# Editing a nanobody against a Panacea domain protein

A proline sits in a loop at one side of this binding site, near helical surfaces that mix leucines with acidic residues. The target is a Panacea domain-containing protein from Kocuria palustris, and the binder is a nanobody. Every structure and outcome here is computed, not measured.

Target sequence: MSTPESRSVLDVATYILERAEAPMTQRKLHQLCYLAHAWHLAITSRPLFHEPIMAGPDGVWIPALDEALED

Starting nanobody: EVQLLESGGGLVQPGGSLRLSCAASGRTRGIYAVGWFRQAPGKGREFVATIVSLLSRTYYGDSVKGRFTISRDNSKNTAYLQMNSLRAEDTAVYYCAASLDVSFRPEPAGLYDYWGQGTQVTVSS

Numbering runs sequentially along each chain, without an antibody scheme. At the start, the nanobody's first binding loop, CDR1, meets target Q26, L69 and E70. CDR2 lies against target L10, A13 and L69, while CDR3 covers the target from L17 past the proline, P23, to L29. Edits always refer to the nanobody.

1. What do D101L and L111D do in CDR3? The pair outperforms the start in silico and becomes the best design so far. Where D101 touched target M24, leucine rests against P23 and T25, and position 111 keeps its contact with target P23. A nonpolar side chain plausibly suits the proline ring, though neither edit is tested alone. Elsewhere, nanobody R57 gains a salt bridge to target E18, while nanobody R29 and R72 lose theirs.

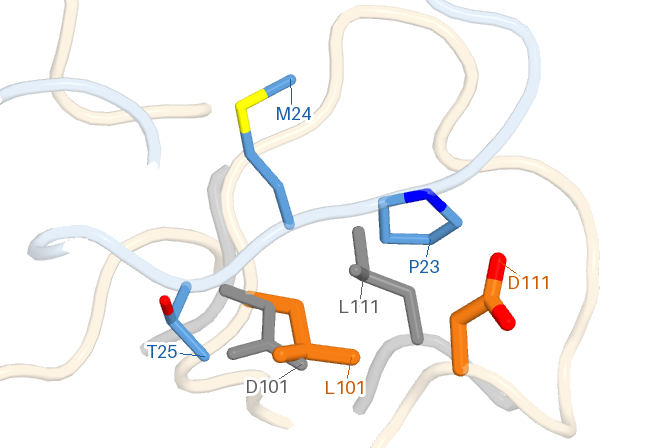
D101L and L111D near target P23, M24 and T25, with old side chains in gray, new ones in orange and target residues in blue. Only one of the repeated predictions is pictured each time, with dashes for its possible hydrogen bonds; only those that persist from model to model count as bonds in the text.

2. How does the design respond to R57N with R105W? It is far inferior by the score, and both edits are dropped. R57 had paired with target E18, and R105 had hydrogen-bonded to the backbone of target A20. Removing both arginines may cost these polar links, but the variant cannot be placed reliably, so its contacts are unknown.

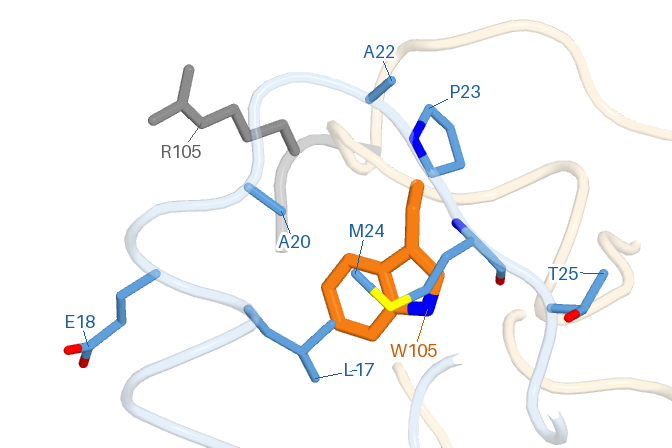
R105W laid onto the earlier design's pose, near target E18, A20 and P23.

3. What about L100T and P108G? They score about level with the best design so far and are not kept. Either residue at 100 only grazes target Q26, and neither at 108 holds a steady contact. Nanobody L54 and L55 settle against the target helix carrying L10, but the salt bridge to target E18 is among several losses, so the changes may cancel.

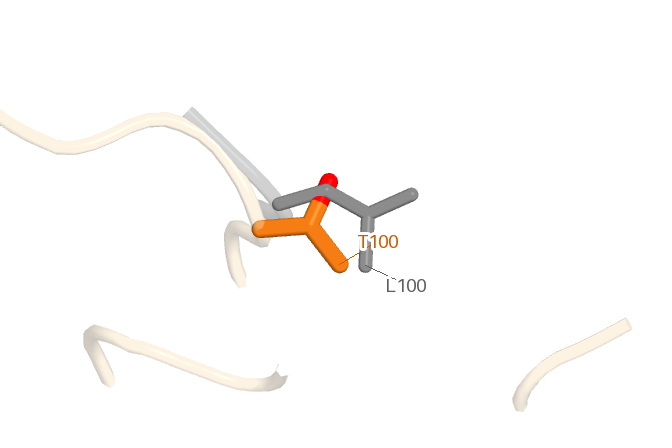
L100T, with no target residue close enough to be drawn.

4. Where do L54S and R105D lead? The variant underperforms badly in silico and is discarded. L54 had lightly brushed a mostly nonpolar target patch including L10, A13 and L69, and R105 had bonded to the backbone of target A20. No dependable pose emerges. Serine may cover that patch poorly, and aspartate cannot donate a hydrogen bond as arginine does.

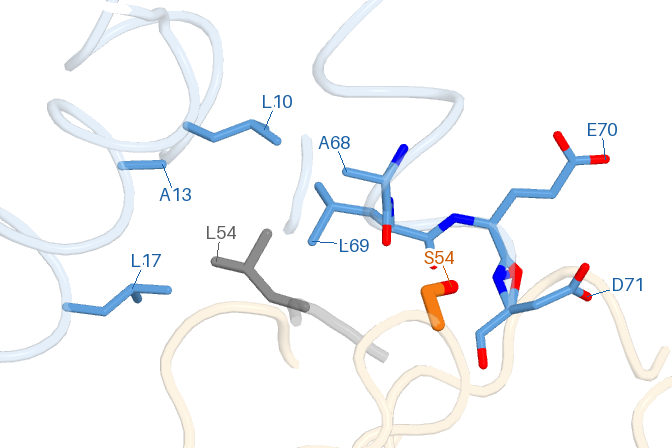
L54S laid onto the earlier design's pose, near target L10, A13 and L69.

5. What happens with Y32Q, L100P, R105E and D111E together? The result is far inferior by the score, so none is retained. Q32 keeps tyrosine's contact with target L69, bonds to its backbone and also reaches Q26. However, P100 and E105 hold no steady contact, E111 only skims target P23, and nanobody G30, S53 and R57 each lose a polar link. Those losses may outweigh the local gain.

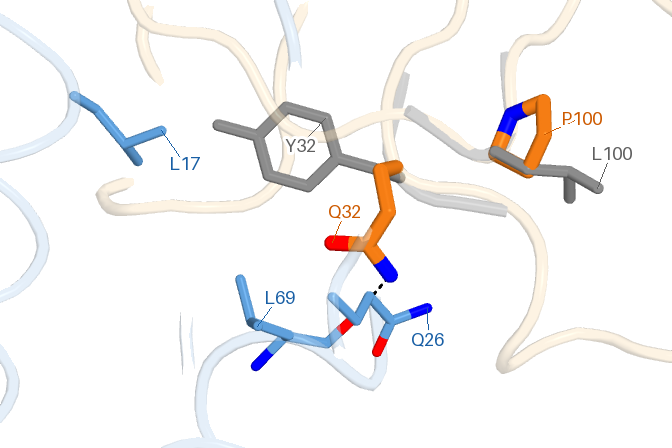
Y32Q and L100P beside target L17, Q26 and L69.

6. How do R57K and L101S fare? They underperform by a wide margin in silico and are left behind, with no reliable placement on the target. Lysine keeps the charge that paired with target E18, but has less reach than arginine. Serine gives up the nonpolar surface that lay against target P23 and T25. Either change could be responsible.

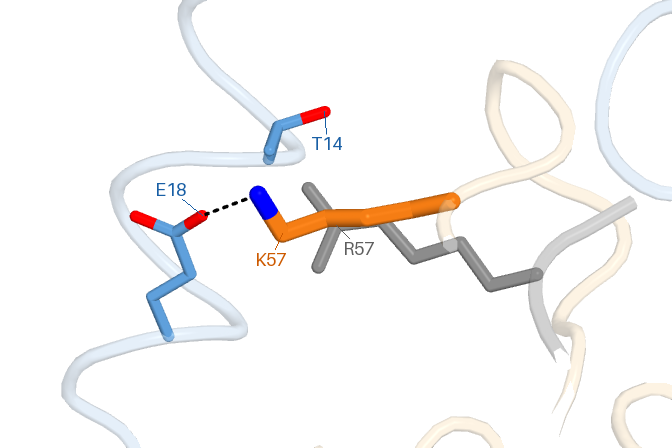
R57K beside target T14 and E18.

7. What is the effect of V102Y with D111T? By the score it is far inferior, and the pair is rejected. V102 had nestled against target L17 and Q26 while its backbone hydrogen-bonded to that of M24, and D111 had touched target P23. The new arrangement is uncertain, but a bulky ring might prevent the two backbones from meeting.

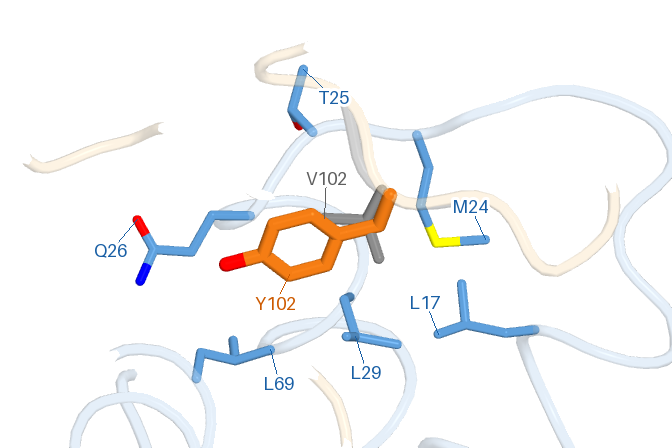
V102Y among target L17, M24, Q26 and L29.

8. What comes of A33G, S56G, L100T and P106L? This set strongly outperforms the best design so far in silico, and all four edits carry forward. L106 rests on target P23, where proline had no steady contact, while the other three new residues make no lasting contact. In CDR1, Y32 and the G30 backbone gain hydrogen bonds to target E70, with G30 giving up its bond to target Q26. Both the added nonpolar contact and this shift could help, but no single edit can take the credit.

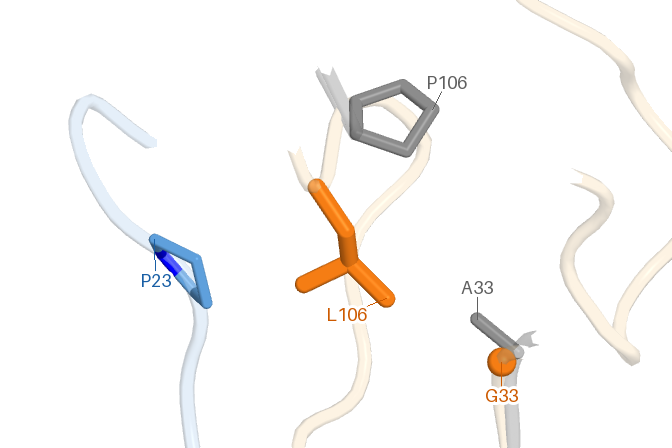
P106L and A33G, shown with target P23.

9. How about L54Q, R57V, L101M and V102S? The combination is far inferior by the score and is set aside. The old residues had touched target A13, paired with E18, covered P23 through T25, and met L17, Q26 and L69, respectively. Losing a charge and making two nonpolar positions polar probably disturbs too much, although there is no trustworthy pose to confirm it.

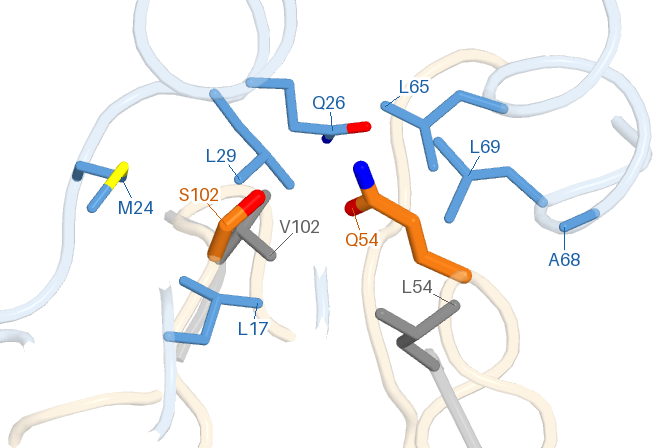
V102S and L54Q near target L17, M24, Q26 and L69.

10. What do S103V and D111M change? They underperform heavily in silico and are not adopted. S103 had sat against target P23, which D111 only brushed, and the variant finds no convincing placement. Branched valine may crowd a spot that fits serine. Whatever the cause, adding nonpolar groups around this proline does not automatically help.

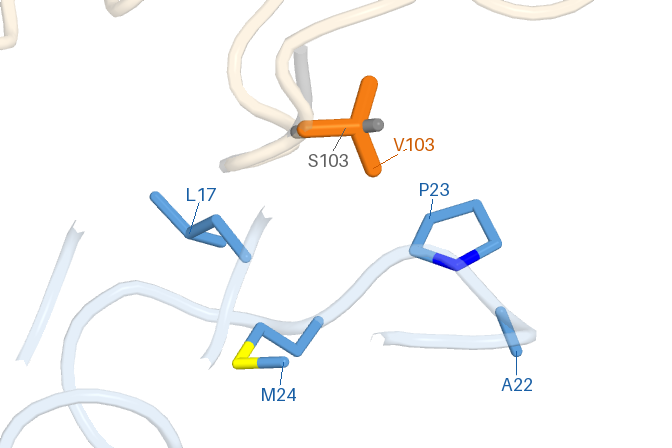
S103V beside target A22, P23 and M24.

11. What follows from Y32F and L106N? The design is far inferior by the score, so Y32 and L106 stay. Phenylalanine still touches target Q26 and L69 but lacks the hydroxyl to bond with E70, and nanobody G30 loses its bond there too. N106 gives up leucine's contact with target P23. Both features gained in trial 8 disappear, suggesting that at least one matters.

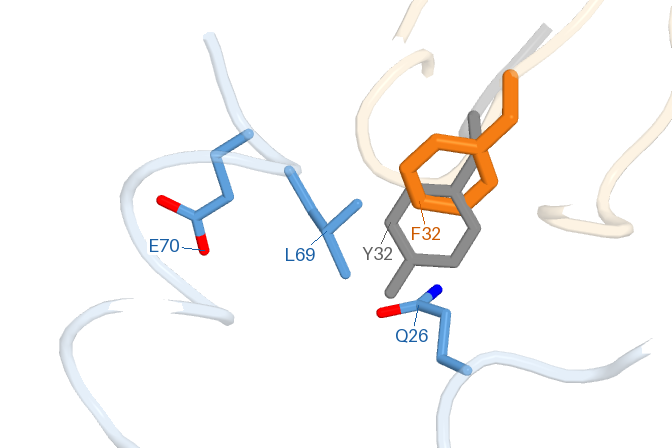
Y32F beside target Q26, L69 and E70.

12. How does G30K with L55T compare? It underperforms in silico and is dropped. Glycine's backbone bond to target E70 gives way to a glancing contact between lysine and target Q26, and threonine only skims target T14, where leucine had rested. Nanobody Y32 and R57 also lose their polar links to target E70 and E18. Glycine may permit a loop shape that lysine disfavors.

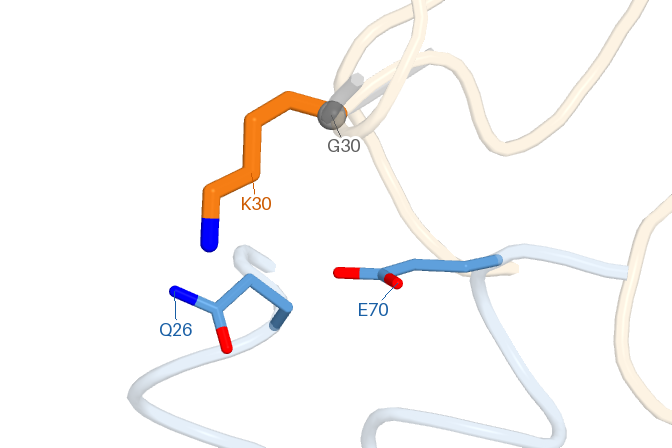
G30K near target Q26 and E70.

13. What do two glutamines, V102Q and F104Q, do? They prove far inferior by the score, and neither is kept. Both original residues had pressed against target L17, with V102 also meeting target Q26 and L69, and F104 target T14 and E18. The variant's pose is unresolved, but polar amides are plausibly poor partners for a leucine.

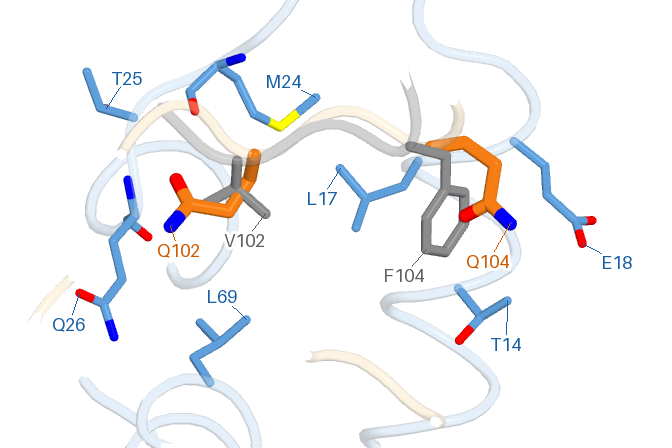
V102Q and F104Q near target T14, L17, E18 and M24.

14. Where do L55V, V102T, F104N and L106Y take the design? It underperforms severely in silico, and the best design so far stands. The replaced residues had covered a target surface spanning T14, L17 and P23. Threonine resembles valine in shape but adds a hydroxyl, and asparagine removes an aromatic face. With four edits and no credible pose, blaming polarity remains an inference.

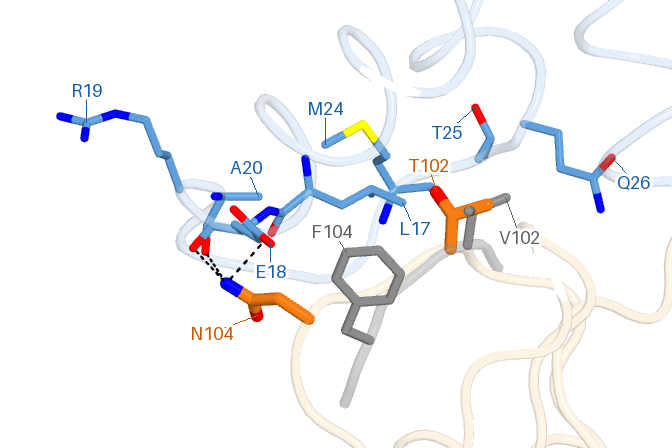
V102T and F104N near target L17, E18 and M24.

15. What results from R29Y, G30F, V102T and F104Y? The set is far inferior by the score and is discarded. R29 had formed a salt bridge with target D66, and G30 a backbone bond with target E70. The edits remove that charge, put a ring in place of glycine and add hydroxyls to both residues that lay on target L17. Any of these might hurt, and the new contacts cannot be established.

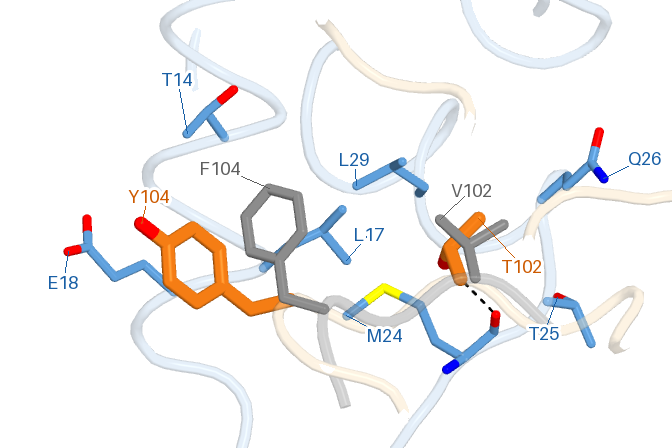
V102T and F104Y near target T14, L17, E18 and Q26.

16. How do T28K and L106F perform? They are roughly tied with the best design so far in silico and are not taken up. Position 28 makes no steady contact either way, and phenylalanine lies on target P23 as leucine did. Nanobody L54 adds a contact with target L69 without evident benefit. Position 106 seems to accept either nonpolar side chain.

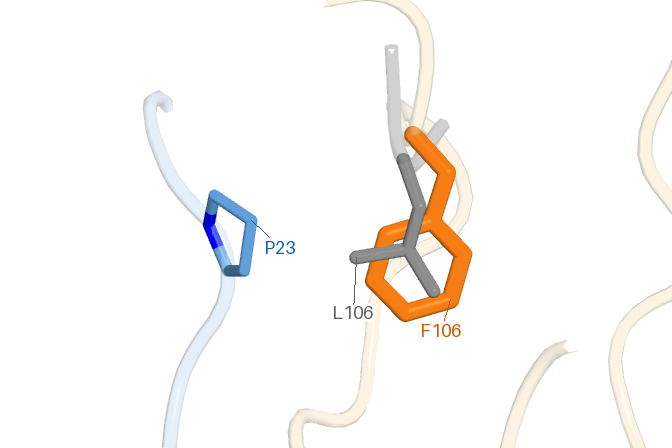
L106F beside target P23.

The best design overall comes from trial 8 and carries A33G, S56G, L100T, D101L, P106L and L111D. It is far superior to the start by the score, and its interface is predicted with confidence.

Final nanobody: EVQLLESGGGLVQPGGSLRLSCAASGRTRGIYGVGWFRQAPGKGREFVATIVSLLGRTYYGDSVKGRFTISRDNSKNTAYLQMNSLRAEDTAVYYCAASTLVSFRLEPAGDYDYWGQGTQVTVSS

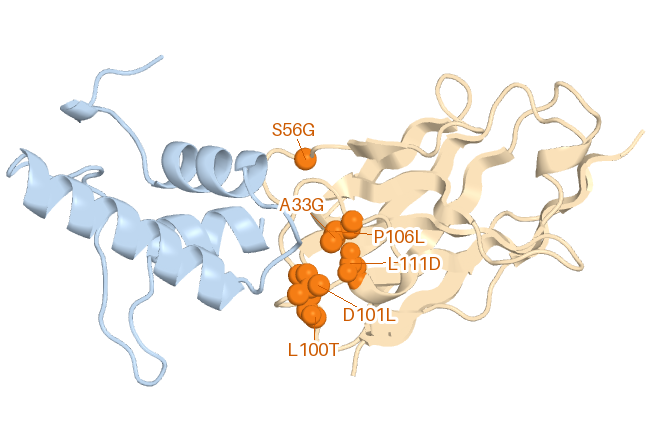
The whole final complex, with the target in pale blue, the nanobody in pale orange and side chains that differ from the start as orange spheres.

What does this target want from a binder? Every trial combines edits, so preferences at single positions are inferred. The predictions favor a largely nonpolar CDR3. Leucine at 101, a small serine at 103 and leucine or phenylalanine at 106 surround target P23. Compact V102 and aromatic F104 cover target L17, with the backbone of V102 bonded to target M24. In CDR2, L54 and L55 extend this cover to target A13 and T14, and S53 bonds to the backbone of target L69.

Around that core, the predictions favor partners for the target's acids: nanobody R29, R57 and framework R72 for target D66, E18 and D71, and the Y32 hydroxyl and G30 backbone for target E70. They disfavor designs that replace R57 or R105, enlarge G30 or S103, or put polar side chains at 54 or 106. Most consistently, they disfavor designs with a more polar or bulkier residue at 102, whether or not F104 changes with it.